# Reshaping a nanobody against a coral protein

Our target was Golgi-associated plant pathogenesis-related protein 1-like isoform X1, from Acroporidae: MHTLDTFLPLTAFIVFQRAFIGEATLSFKEQCLKWHNDYRSIHQAPTVTWNDAIAADAEVWATYLADNNVFEHATNLGQLDQGENLYLVSVQPTEPCTDATKAFYEEIKDYNFDQPGFSSKTGHFTQVVWKSTRQIGAANKTRADGQFVVVVRYSPPGNVNSGNYFKDNVLPSQDWQAPTDSGVAQISYKIASVVFSFVFSFVWL

Our starting binder was this nanobody: QLQLVESGGGLVQAGGSMRLSCAASRNVGFFLMGWHRQAPGKQRELVAKILVTATNYADSVKGRFTISRDNTKNTVYLQMNSLKVEDTAVYYCAALDLLSLKTYWGQGTQVTVSS

A model of the two together, with the target as the first chain:
């Protein structure tokens, strides 16, 4: 007579409450490294590593752009031996370097691999995948006008517009392979990316 | 979220030609598109891929096969000429989304080359 009313509503609700499991988000630095290195691997370019001094240079410039509401390349890039990609949006994204790096890479749609060379329409893409670039650093700021800027710096600089530099440094895609029959392909890709970075570092030591 | 449907497979005599089509359920202009194949008892292998205008081919098919795309029809093609018995396989359309890096596969189409 009484068992149905008392047991079902209270115990079922309490037992089934789960804490939301938040997914780990990438830090700004991790976003920059992941998306640069994922795109670089498509184009046969070695991984880049983070350099704190390059990131500090990016911070100085991002602060200048933000304080003055301007959007322009730094004038001392040659003295620093650095390349620069700039990204400006009206609203701060959830993953600023993810969005910036994807925007840079999208310029591939305008790049002609049969006529390698510099173009203002493709210069961000060619710097992202520039084979001889080895280190990056980046910074972001909200500008005084509310817009959001990302500065990415590269060393050695890409986009050297002479000789065969574009042909030798901006390679077409290679090594796209089907996932293996092993199954967990998404997890395997993540693990392989981390392991490749470690292996390359140790080999060069 | 992206569906790929292959068509155009079947039986063909050695030395013949065949064209495969891969219809995509939406625009694939910003995808690395490709054809893979799997012969009985073998691993799936890349046959051809196209990234924007850049094409790449497995050594075993260079000069015989041509990949192309028509973005107005959301379709990728594989023109296969001078077919050999060793080209007998299930052919799969594949797409890599360059913004998410997720890979999508079609269900495959059988190509059988008889001597």
């Amino acid at each position: 007579m009484h068992t149905l009313d008392t047991f079902l509503p209270l115990t079922a609700f309490i037992v089934f409450q789960r804490a939301f499991i938040g997914e780990a988000t990438l830090s700004f630095k991790e976003q920059c490294l992941k998306w640069h290195n994922d795109y670089r691997s498509i184009h046969q370019a070695p991984t880049v590593t983070w350099n704190d001094a390059i990131a500090a240079d990016a911070e100085v410039w991002a602060t200048y752009l933000a304080d003055n509401n301007v959007f322009e390349h730094a004038t001392n890039l040659g003295q620093l031996d650095q390349g620069e990609n700039l990204y400006l949006v009206s609203v701060q994204p959830t993953e600023p370097c993810t969005d910036a790096t994807k925007a840079f890479y999208e310029e591939i749609k305008d790049y002609n691999f049969d006529q390698p060379g510099f173009s203002s329409k493709t210069g961000h893409f060619t710097q992202v995948v520039w084979k001889s670039t080895r280190q990056i650093g980046a910074a972001n700021k909200t500008r005084a006008d509310g817009q959001f800027v990302v500065v990415v710096r590269y060393s050695p600089p890409g986009n050297v517009n002479s000789g065969n530099y574009f042909k030798d440094n901006v390679l077409p895609s290679q090594d796209w392979q089907a996932p293996t029959d092993s199954g967990v392909a998404q997890i395997s890709y993540k693990i392989a990316s981390v392991v490749f970075s470690f292996v390359f570092s140790f080999v060069w030591l | 979220q992206l569906q790929l449907v292959e068509s155009g497979g079947g039986l063909v005599q050695a030395g013949g030609s065949m064209r495969l089509s891969c219809a995509a359920s939406r625009n694939v202009g910003f995808f690395l598109m490709g054809w893979h194949r799997q012969a009985p008892g073998k691993q799936r292998e890349l046959v051809a891929k196209i990234l924007v205008t850049a094409t790449n081919y497995a050594d075993s098919v260079k000069g015989r096969f041509t990949i192309s795309r028509d973005n107005t029809k959301n379709t990728v093609y594989l023109q296969m000429n001078s077919l050999k018995v060793e080209d007998t396989a299930v052919y799969y359309c594949a797409a890599l989304d360059l913004l998410s890096l997720k890979t999508y596969w079609g269900q495959g189409t059988q190509v059988t080359v008889s001597s």

Let's begin with the site, numbering each chain sequentially rather than by antibody convention. On the target's helices, the binder's Phe30, in CDR1, lay against Tyr105, Glu106 and Ile108, while its CDR3 leucines 98, 99 and 101 reached target residues including Trp35, Tyr39 and Lys102. Nearby, a target loop offered Trp176 to a cluster that included binder Leu32, Lys49 and Leu96.

All structures and outcomes here were computed, and experiments might show something different.

## Asp53, Glu99 and Val103

Aspartate in place of Thr53, glutamate in place of Leu99 and valine in place of Thr103 were evaluated together, and the predicted effect was favorable. Where threonine had made no lasting contact, Asp53 hydrogen-bonded to the backbone of target Phe113, despite the like charge of target Asp114. Glu99 kept a backbone hydrogen bond to target Lys102 and added a salt bridge. Val103 found no steady partner, and binder Val52 left target Lys109. Either new polar interaction may have helped, and this mutant became the current lead.

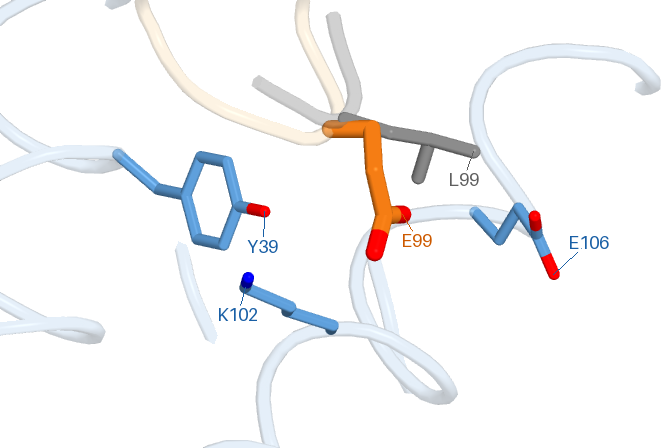
Glutamate (orange) in place of Leu99 (gray), with target Tyr39, Lys102 and Glu106 in blue. Dashes in these pictures mark polar contacts in a single prediction; the text counts only contacts that most of the models share.

## Tyr53 and Gly101

Engineered into the current lead, tyrosine in place of Asp53 and glycine in place of Leu101 greatly loosened predicted binding. No reliable pose emerged, so we could reason only from what was removed: the aspartate bonded to target Phe113, and the leucine covering target Trp35 and Asp38.

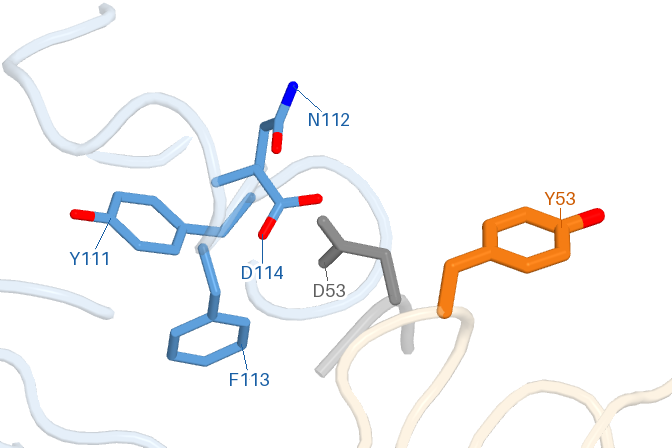
Tyrosine in place of Asp53, overlaid on the earlier pose beside target Phe113 and Asp114.

## Ile96, Leu99 and Thr100

The mutant with isoleucine in place of Leu96, leucine in place of Glu99 and threonine in place of Ser100 was classified as reducing predicted affinity. Position 96 still met target Trp176, and position 100 still grazed target Trp35. The visible loss was the salt bridge to target Lys102, although the two new beta-branched side chains might also have strained CDR3.

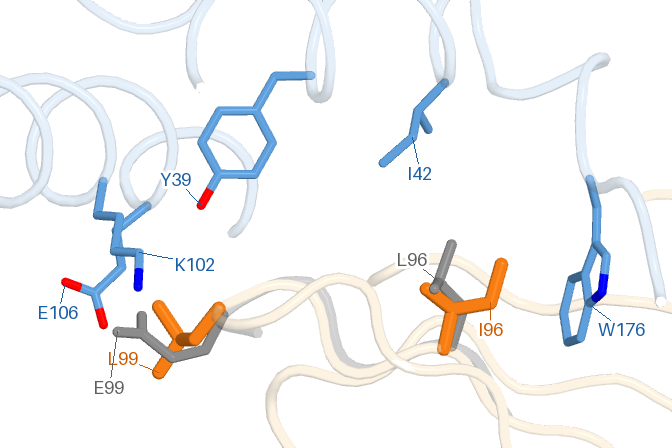
Leucine in place of Glu99 and isoleucine in place of Leu96, with target Lys102 and Trp176.

## Thr53, Asp56 and Leu99

The binder was altered by threonine in place of Asp53, aspartate in place of Asn56 and leucine in place of Glu99. Its modelled grip was greatly loosened, leaving no trustworthy pose. Both recently acquired acidic side chains were gone, and a new charge occupied a position that had only brushed target Gln174.

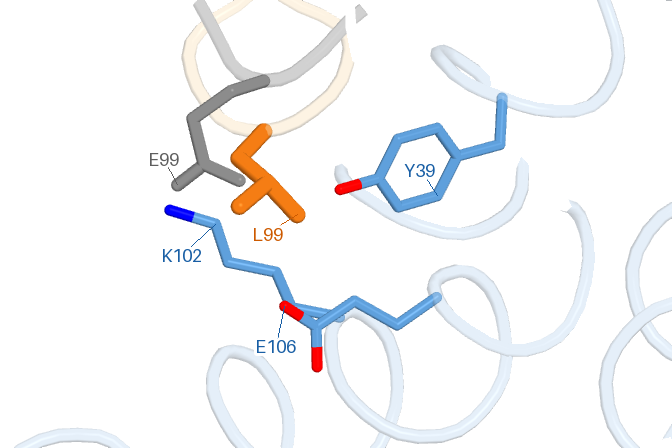
Leucine in place of Glu99, with target Tyr39, Lys102 and Glu106.

## Met30, Val34 and Leu99

Methionine in place of Phe30, valine in place of Gly34 and leucine in place of Glu99 gave a better predicted binder. Met30 traded target Tyr105 for Lys109, and Val34 reached target Trp176, supplying nonpolar surface that glycine lacked. Binder Asp53 settled against target Asn112 and Phe113, while the framework lost contacts with target Trp176 and Pro179.

Notice that Leu99 gave up the salt bridge but kept its backbone bond to target Lys102. The charge was apparently dispensable in this combination. All three substitutions entered the current lead.

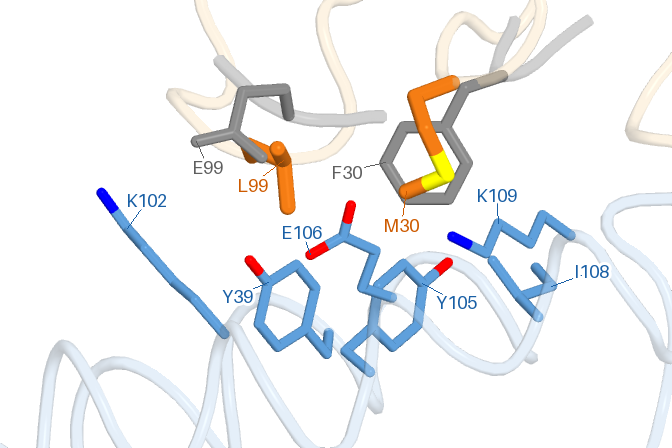
Methionine in place of Phe30 and leucine in place of Glu99, with target Lys102, Glu106, Ile108 and Lys109.

## Val51 and Val96

For valine in place of both Leu51 and Leu96, the computed verdict was strongly unfavorable. The pose moved. Leu51 had rested on target Ile108 and Ser173, whereas Val51 merely skimmed Ile108 and Phe113, and Val96 lost target Trp176. Valine was probably too short to span these gaps.

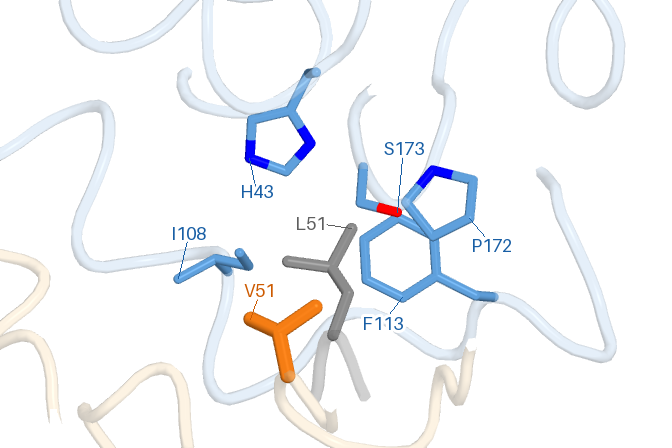
Valine in place of Leu51, with target Ile108, Phe113 and Ser173.

## Asn30, Ile99 and Thr100

Asparagine in place of Met30, isoleucine in place of Leu99 and threonine in place of Ser100 were assessed, and the prediction was very unfavorable. The binder could not be placed with confidence. Short, polar asparagine may have been a poor partner for target Ile108, or beta branching may have disturbed CDR3.

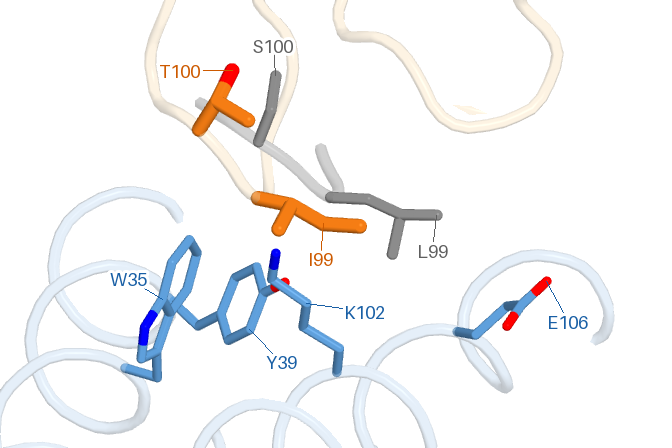
Isoleucine in place of Leu99 and threonine in place of Ser100, overlaid on the earlier pose near target Trp35 and Lys102.

## Val98, Lys99 and Phe101

Built into the current lead, valine in place of Leu98, lysine in place of Leu99 and phenylalanine in place of Leu101 sharply weakened expected binding. The leucines had supplied backbone bonds to target Tyr39 and Lys102 and packing along the helices. Lysine might have been repelled by target Lys102, but without a dependable pose that remained a guess.

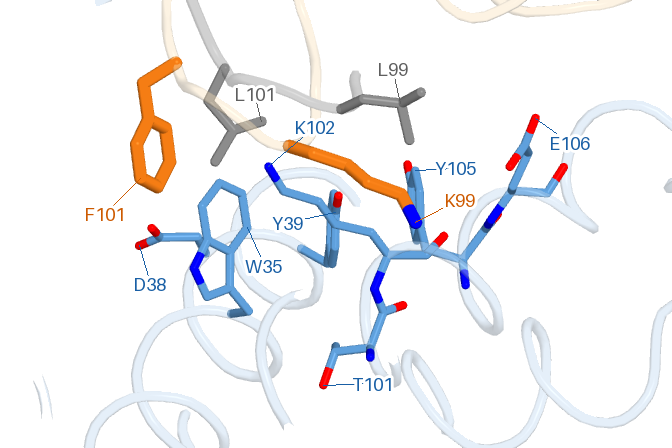
Phenylalanine in place of Leu101 and lysine in place of Leu99, overlaid on the earlier pose near target Trp35, Asp38 and Lys102.

## Tyr32, Tyr53 and Lys100

The mutant carrying tyrosine in place of both Leu32 and Asp53, with lysine in place of Ser100, was predicted to be strongly affinity-reducing. Its placement was uncertain. Tyr32 may have crowded target Trp176, and Tyr53 probably could not reproduce aspartate's bonds to the backbone of target Phe113 and Asp114.

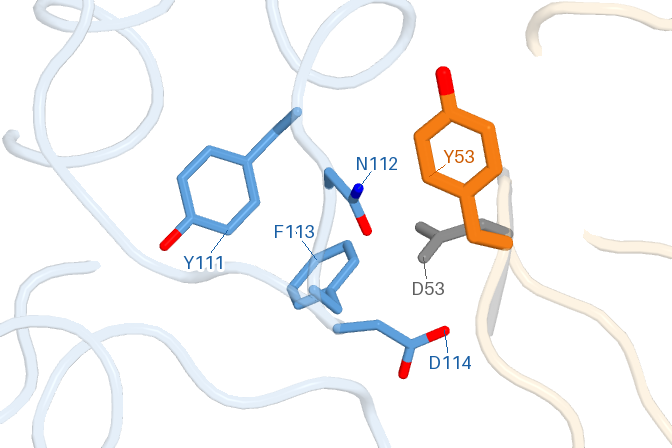
Tyrosine in place of Asp53, with target Asn112, Phe113 and Asp114.

## Asp56 and Gln101

The binder received aspartate in place of Asn56 and glutamine in place of Leu101, and its predicted grip slackened greatly. No convincing pose remained. Polar glutamine plausibly suited the ring of target Trp35 less well than leucine, though the charge at position 56 could also have mattered.

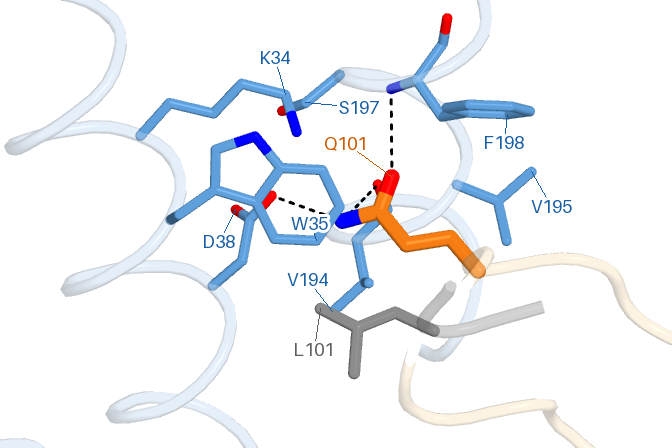
Glutamine in place of Leu101, with target residues including Trp35, Asp38 and Phe198.

## Tyr32, Trp51 and Phe101

Tyrosine in place of Leu32, tryptophan in place of Leu51 and phenylalanine in place of Leu101 made a far worse predicted binder. These leucines had fitted against target Trp176, Ile108 and Trp35, respectively. Aromatic rings were perhaps too bulky, although there was no reliable pose to confirm it.

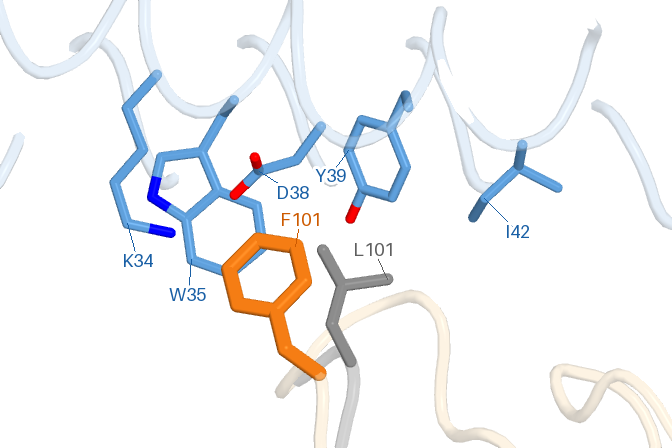
Phenylalanine in place of Leu101, overlaid on the earlier pose beside target Trp35, Asp38 and Tyr39.

## Asn29 and Gly31

Turning to asparagine in place of Gly29 and glycine in place of Phe31, the computed verdict was favorable. Neither position made steady contact before or after, so the contacts did not explain the gain. Both substitutions joined the current lead.

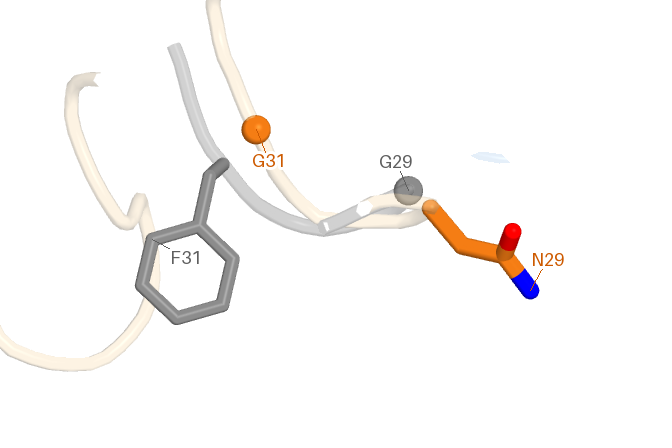
Asparagine in place of Gly29 and glycine in place of Phe31, with no target residue near enough to draw.

## Thr53 and Asp56

Threonine in place of Asp53 and aspartate in place of Asn56 were evaluated, and the predicted effect was strongly unfavorable. Threonine only brushed the target loop whose backbone aspartate had bonded. The binder shifted, and its Lys49 lost a hydrogen bond to the backbone of target Trp176. Asp56, like asparagine, scarcely met target Gln174. This suggested an anchoring role for Asp53 without clearing Asp56.

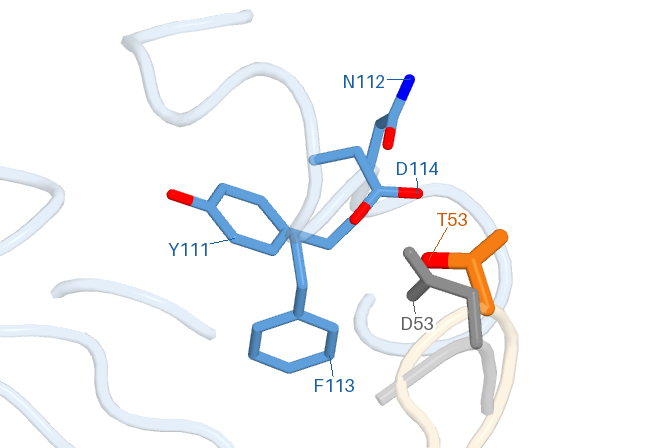
Threonine in place of Asp53, with target Tyr111, Asn112, Phe113 and Asp114.

## Ile53, Gly98 and Asn99

Introduced into the current lead, isoleucine in place of Asp53, glycine in place of Leu98 and asparagine in place of Leu99 greatly loosened modelled binding. The pose was unresolved, but chemistry offered likely costs: isoleucine's side chain could not hydrogen-bond, and glycine had nothing to lay against target Tyr105.

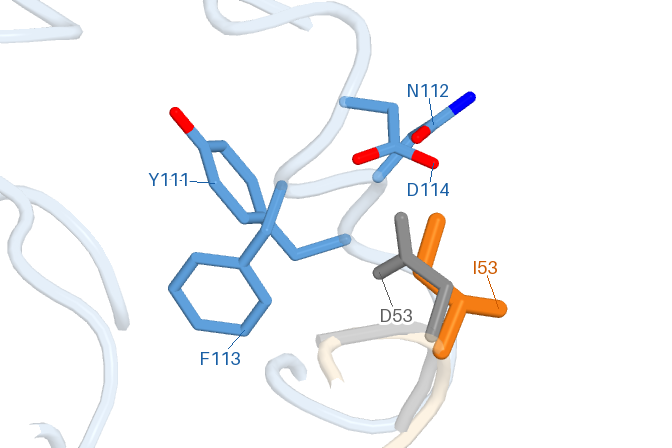
Isoleucine in place of Asp53, overlaid on the earlier pose beside target Phe113 and Asp114.

## Leu30, Phe32 and Asp56

The mutant with leucine in place of Met30, phenylalanine in place of Leu32 and aspartate in place of Asn56 was classed as lowering predicted affinity. In the current lead, Met30 touched target Tyr105, Glu106 and Ile108. Leucine kept only Glu106, perhaps lacking methionine's flexible reach. Phe32 retained target Ser173 and Trp176, and Asp56 stayed peripheral, but binder Leu51 lost target Phe113.

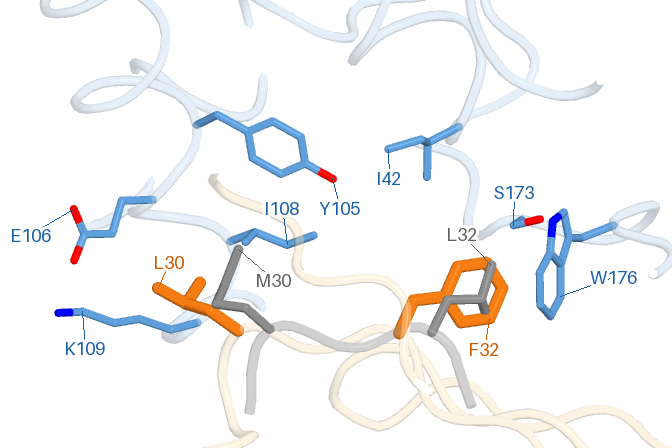
Leucine in place of Met30 and phenylalanine in place of Leu32, with target Tyr105, Glu106, Ile108 and Trp176.

## What this target asked of a binder

The best design carried Asn29, Met30, Gly31, Val34, Asp53 and Val103: QLQLVESGGGLVQAGGSMRLSCAASRNVNMGLMVWHRQAPGKQRELVAKILVDATNYADSVKGRFTISRDNTKNTVYLQMNSLKVEDTAVYYCAALDLLSLKVYWGQGTQVTVSS

It was predicted to bind far better than the starting nanobody, with moderate confidence in its interface.

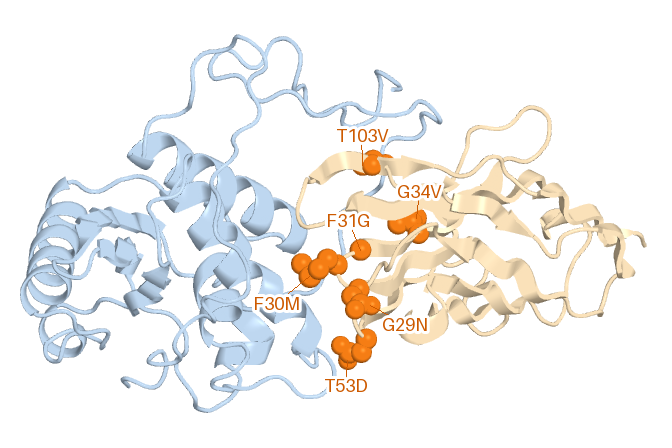
The final complex, with the target pale blue, the binder pale orange and side chains differing from the start as orange spheres.

So what should we take away? Substitutions always came in groups, so each preference was an inference. The predictions favored aspartate at binder position 53, bonded to the backbone of target Phe113 and Asp114, alongside binder Lys49, bonded to the backbone of target Ser173, Gln174 and Trp176.

Around those anchors they favored nonpolar, nonaromatic side chains of the appropriate length. Binder Met30 and Leu51 met target Ile108, and binder Leu32 and Leu96 met target Trp176. Binder Leu98 and Leu101 covered the helices at target Tyr105 and Trp35. Position 99 kept its backbone bond with either leucine or glutamate.

The predictions disfavored mutants that replaced Asp53, introduced Asp56, shortened the packing leucines or enlarged them into aromatic rings. On this surface, fit appeared to matter more than hydrophobic bulk.